Scientist: An aspartate sits in a loop beside a patch of isoleucines on our target, a DUF433 domain-containing protein from Flavobacteriaceae.

The target sequence is: MKIKRRIQVHPTDIQNITGFSLRHSQRILKRLKEMKGKSKNQIITTQELADYLGIDLEIVQDYIDY

The starting binder, a nanobody, is: AVQLQASGGGFVQPGGSLRLSCAASGFTSSIKSVGWFRQAPGKEREFVSAISLQMPFTYYADSVKGRFTISRDNSKNTVYLQMNSLRAEDTATYYCAASLLNLSKDESKYNYWGQGTQVTVSS

Co-folded model of the target and the binder:
């Protein structure tokens, strides 16, 4: 059965995965966009977060269940 | 040199508990997590649990979730696996390993491996 998967990362996803504060998670997301050269309208994907945090994509997806 | 020593295995009855230890030495700042894997005779090695050394991450295989707890001693290079409610299917040689990733369940991502410790669960 197909499971819906969100690919865009929000600060609350980083908070849930890391246990850091929302403020710290927002800084991580901003930092990651800067590192990737993204404009403010471009998203960070679950794969990009997994690479940045050094954890498996499957684990990120387990935390980001819809 | 990076060295890992797994210990604490033994014989236990179903429903019993054991605590495994993984003592580490020679870790560099590039080593970011420790994981436990197990292998029963005639089966492929499988992921059990892992803990990040730098972030508050722990992760468990579904088969052990709720029964096993991974932890570390903040003052030591030692990672523990508390195994409760043990079952016959938990019988295996248990290995600890270290990775350059913060958390992975893929054994190919683990660069350093300790010798195994035997856990036998039988009535």

Colleague: That aspartate is target D56, numbering each chain sequentially rather than by an antibody scheme. Every structure and binding verdict here is computed, not measured. The starting binder has no reliably modelled position on the target.

Scientist: Is the binder with L103N and S104Y, both in CDR3, worth synthesizing for tighter binding?

Colleague: No, it is predicted to bind worse. Neither design is placed with confidence, so contacts cannot say why.

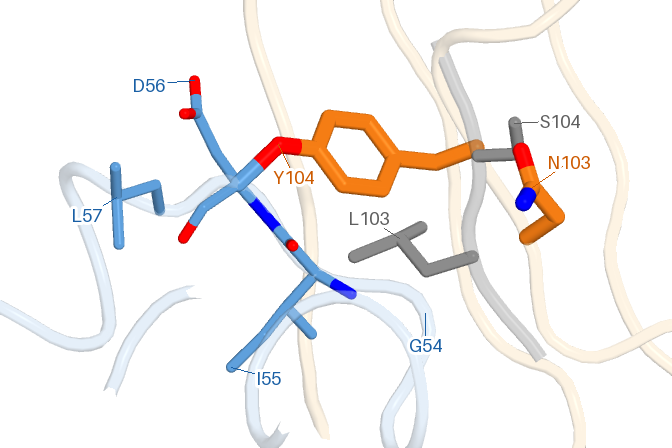
L103N and S104Y are shown near target G54, I55 and D56, with old side chains gray, new ones orange and target residues blue. These views use one predicted model apiece and draw its polar contacts as dashes; the description keeps to bonds found in a majority of the models.

Scientist: True or false: L103H would cost some binding.

Colleague: True, a loss is predicted. Histidine is more polar than leucine, but no dependable structure connects that to the result.

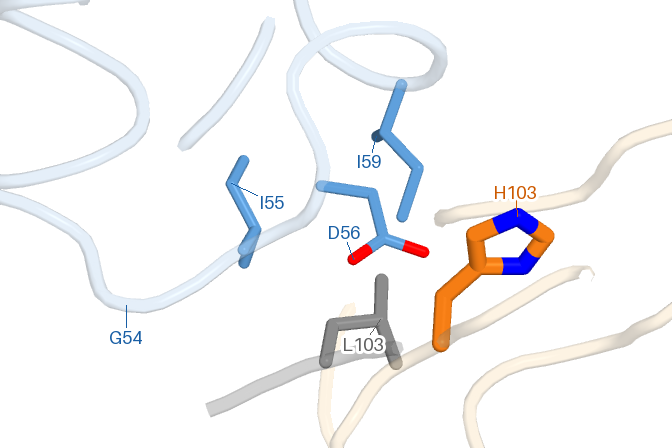
L103H is shown with target G54, I55, D56 and I59.

Scientist: Is S104N better, worse or the same as the parent?

Colleague: Worse, by prediction. A small hydroxyl side chain becomes a larger amide, and the contacts remain unknown.

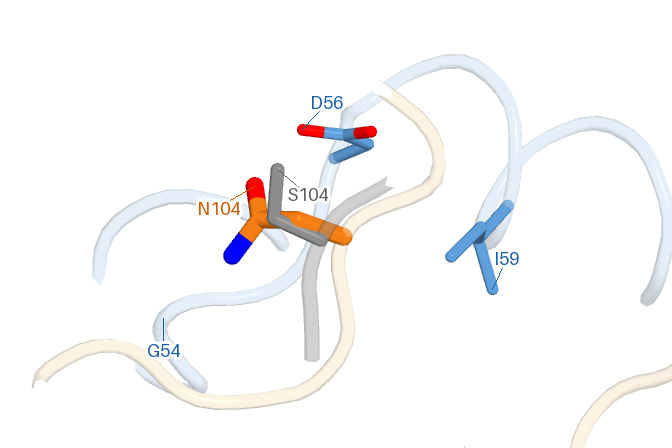
S104N is shown with target G54, D56 and I59.

Scientist: Is K105N, also in CDR3, worth making?

Colleague: No, expect weaker binding. It removes a positive charge, though neither model shows a trustworthy partner. The start remains the parent.

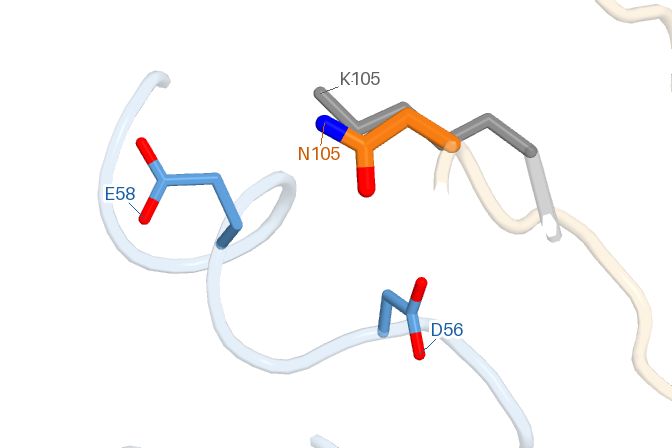
K105N is shown with target D56 and E58.

Scientist: True or false: F57I, in CDR2, would weaken binding.

Colleague: False; predicted binding improves, and this becomes the parent. The binder now has a credible position, with I57 against target I17, I55 and Y63. A compact, branched side chain may fit this hydrophobic patch better than a ring.

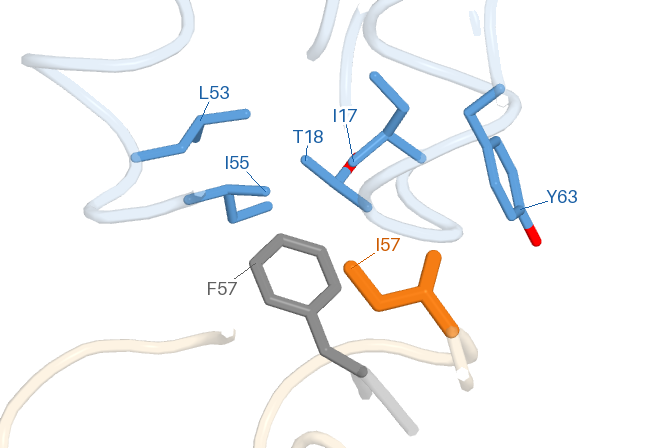
F57I is shown with target I17, T18, L53, I55 and Y63.

Scientist: How does Y59W, in CDR2, compare with that parent?

Colleague: About the same in the prediction, so Y59 stays. Tyrosine rests on target I59 and D62, tryptophan on target D56, E58 and I59. Both hydrogen-bond to target D62, which may explain the tie, although several CDR3 contacts disappear.

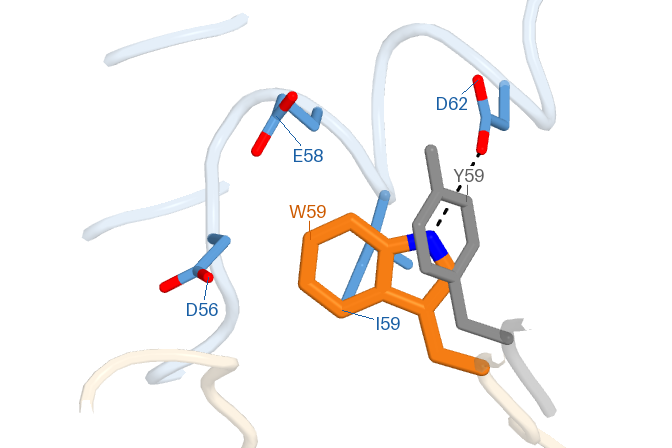
Y59W is shown with target D56, E58, I59 and D62.

Scientist: Is L101E with L103N, in CDR3, worth synthesizing?

Colleague: No, predicted binding is far worse. In the parent, L101 touches target G54, while L103 lies against target I55 and I59 and forms backbone hydrogen bonds with target G54 and D56. The variant cannot be placed reliably, and this trial doesn't separate the edits.

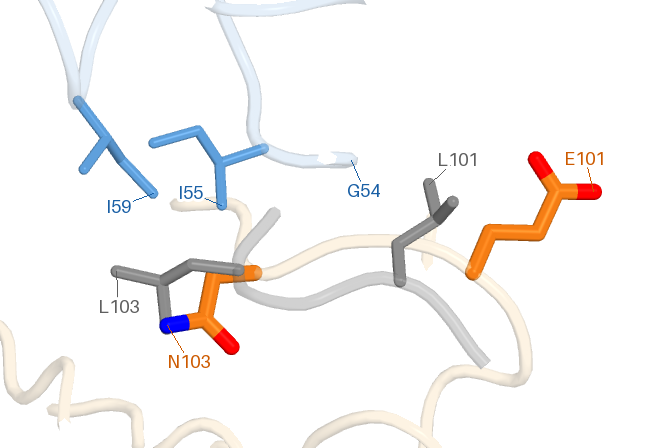
L101E and L103N are shown with target G54, I55 and I59.

Scientist: True or false: S104R would cost binding.

Colleague: True, as modelled. Serine hydrogen-bonds to target D56, whereas arginine leaves the binder's position uncertain. Its charge should suit an aspartate, so perhaps size matters more here.

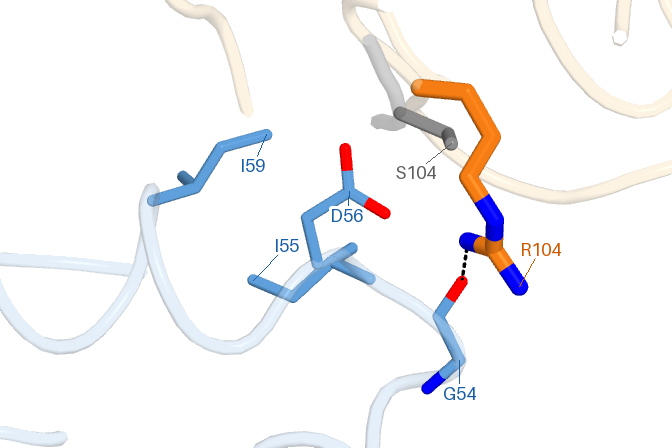
S104R is shown with target G54, I55, D56 and I59.

Scientist: Is L101V better, worse or the same?

Colleague: Better by prediction, and it is carried forward. Valine only grazes target G54, where leucine rests against it. Binder M55 gains contact with target I17, and binder Y59 stops packing against target D62. These shifts don't clearly explain the gain.

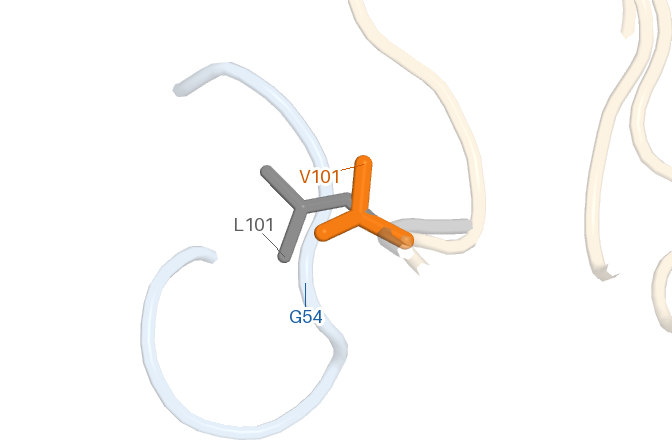
L101V is shown with target G54.

Scientist: Is V101E worth making for tighter binding?

Colleague: Probably not; computed binding looks unchanged, so V101 stays. Glutamate makes no lasting contact, but valine has little to lose. Meanwhile CDR2 trades contacts, with binder P56 exchanging target I17 for F20.

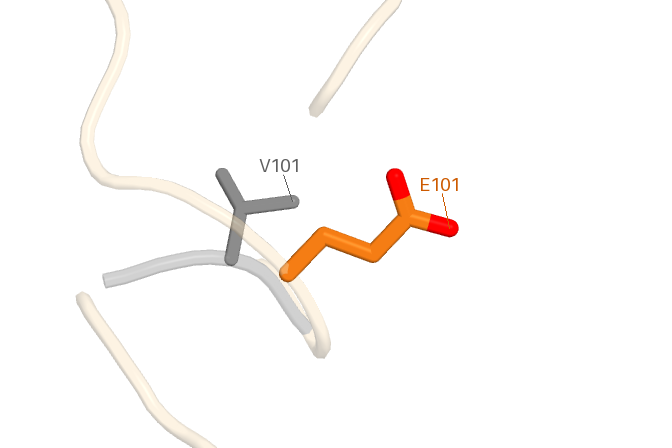
V101E is shown with the old binder laid onto the new pose.

Scientist: True or false: M55L, in CDR2, would lose some binding.

Colleague: True, according to the prediction. Methionine reaches target I17, T18 and L53, and leucine keeps only T18. The longer, flexible chain probably follows this surface better.

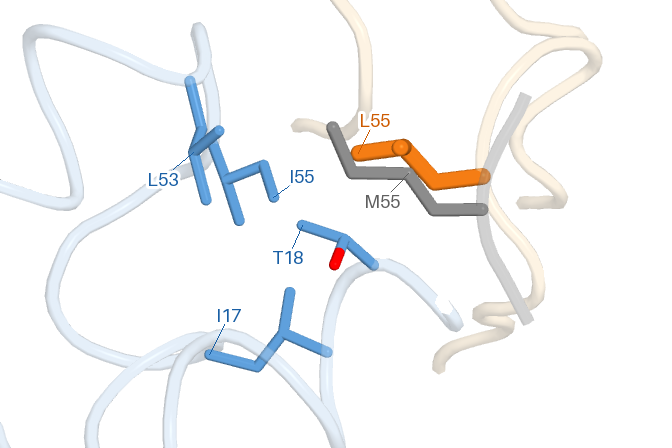
M55L is shown with target I17, T18, L53 and I55.

Scientist: Is K32N in CDR1, together with V101E, better, worse or the same?

Colleague: Predicted to be better, and both edits enter the parent. Binder K32 has no stable partner, whereas N32 hydrogen-bonds to the backbone of target G54. Position 101 just brushes that glycine either way, and binder M55 and P56 shift toward target F20. Since V101E alone looks neutral, K32N probably supplies the gain, at least alongside E101.

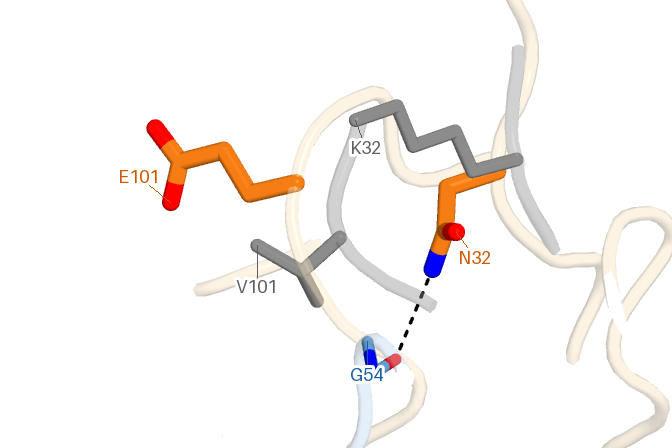
K32N and V101E are shown with target G54.

Scientist: Does L103R merit synthesis?

Colleague: No, binding is expected to be far weaker. Leucine sits against target I55 while its backbone pairs with target G54 and D56. With arginine, no convincing arrangement emerges, suggesting that a long, charged chain suits this hydrophobic spot poorly.

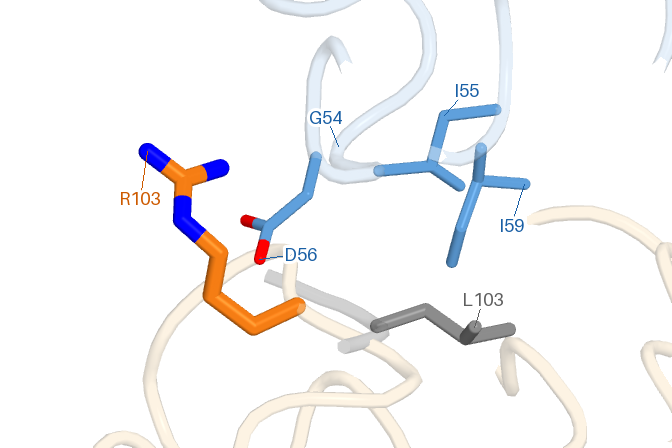
L103R is shown with target G54, I55, D56 and I59.

Scientist: True or false: I57F, restoring the phenylalanine, would cost binding.

Colleague: True, predicted binding falls. The ring keeps target I17 and I55 but swaps T18 and L53 for I59 and Y63. Binder T58 also loses its backbone hydrogen bond to target Y63, so the extra bulk may displace its neighbours.

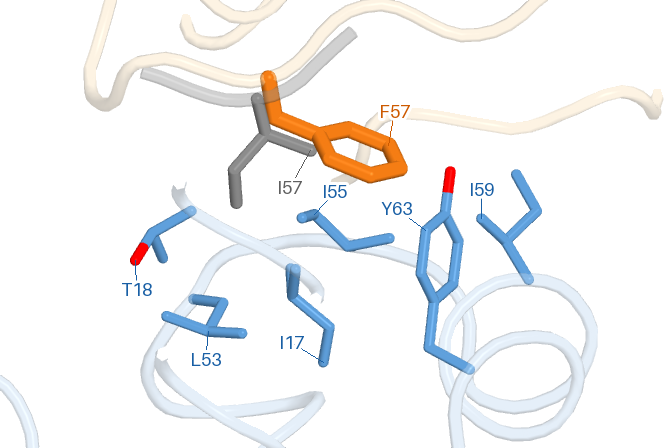
I57F is shown with target I17, T18, L53, I55, I59 and Y63.

Scientist: Where does Y59N stand against the parent?

Colleague: Far worse, as computed. Asparagine still touches target I59 but loses tyrosine's packing and hydrogen bond with target D62, presumably because it is too short. The bond from binder N32 to target G54 goes too.

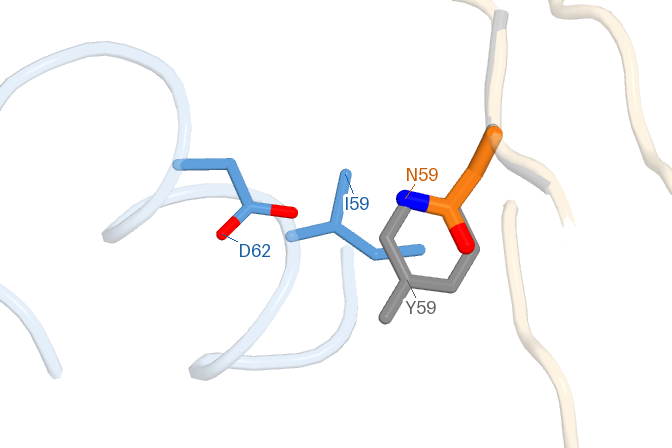
Y59N is shown with target I59 and D62.

Scientist: Is S104T with K105R worth synthesizing?

Colleague: No, a large loss is predicted. Threonine keeps serine's hydrogen bond to target D56. Lysine forms salt bridges with target E58 and D62, while arginine keeps only the E58 bridge and adds a backbone hydrogen bond to target D56. Some CDR1 and CDR2 contacts vanish as well. Both edits are conservative, and neither can be blamed alone.

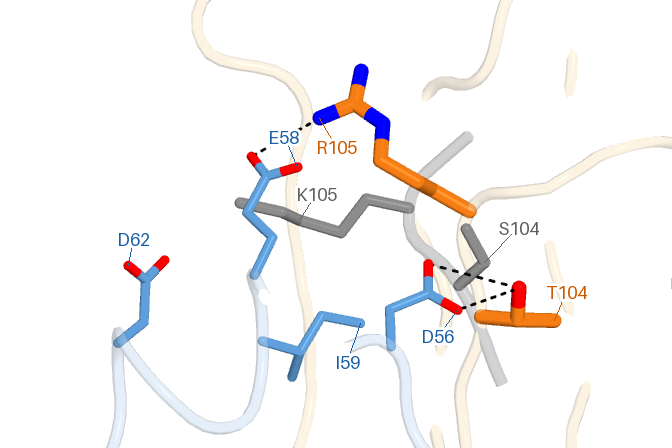
S104T and K105R are shown with target D56, E58, I59 and D62.

Scientist: True or false: N32R with P56L, in CDR2, would cost binding.

Colleague: True, and the modelled cost is large. Arginine loses asparagine's hydrogen bond to target G54, and leucine gives up proline's contacts with target T18 and F20. Binder N102 also loses its bond to target D56. Either edit could be responsible.

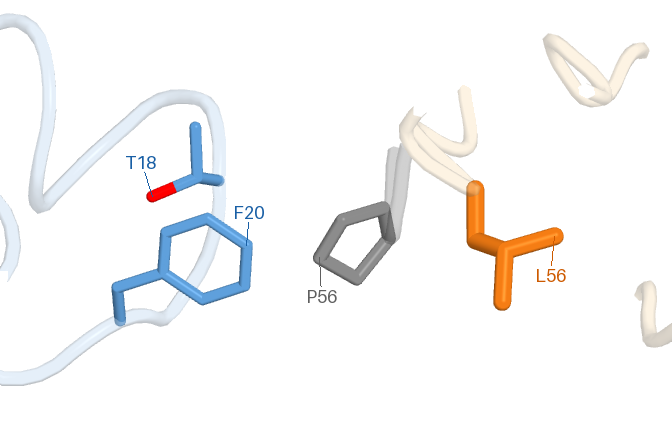
P56L is shown with target T18 and F20.

Scientist: Is M55L with S104Y better, worse or the same?

Colleague: Far worse in the prediction. The parent's M55 lies against target F20 and L53, and its S104 bonds to target D56, but the variant's placement is too uncertain to compare. M55L is unfavorable alone on an earlier parent; tyrosine's share is unknown.

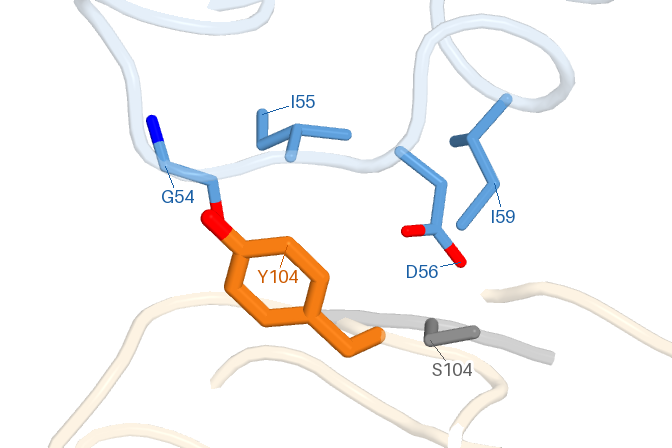
S104Y is shown with target G54, I55, D56 and I59.

Scientist: Which design comes out best overall?

Colleague: The one carrying K32N, F57I and L101E relative to the start. Its predicted binding is far better, with a confidently modelled interface.

Its sequence is: AVQLQASGGGFVQPGGSLRLSCAASGFTSSINSVGWFRQAPGKEREFVSAISLQMPITYYADSVKGRFTISRDNSKNTVYLQMNSLRAEDTATYYCAASLENLSKDESKYNYWGQGTQVTVSS

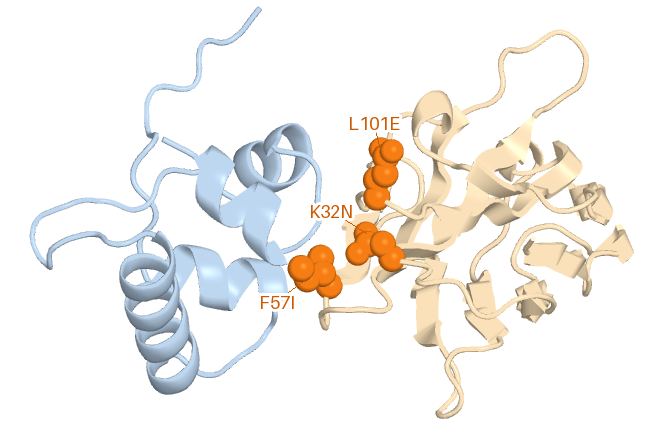
The whole final complex is shown with the target pale blue, the binder pale orange and side chains that differ from the start as orange spheres.

Scientist: So what does this target want from a binder?

Colleague: The predictions favor hydrophobic CDR2 side chains of the right shape over target I17, T18, F20, L53 and I55. That means flexible methionine at binder position 55 and isoleucine at 57, with P56 between them, though the proline is never edited alone. Binder position 59 appears to need a large aromatic that can hydrogen-bond to target D62.

At the target's loop, they favor binder N32 bonding to the backbone of target G54, binder L103 against target I55, and a small serine at 104, which joins binder N102 and K109 around target D56. Lysine at binder position 105 bridges target E58 and D62. Binder position 101 makes little contact and accepts valine or glutamate.

They disfavor, in the binder, leucine at 55, phenylalanine at 57, asparagine at 59 or 105, polar or charged replacements at 103, and larger side chains at 104. Although the site is partly acidic, every variant that introduces an arginine is predicted to bind worse, so positive charge seems no substitute for fit.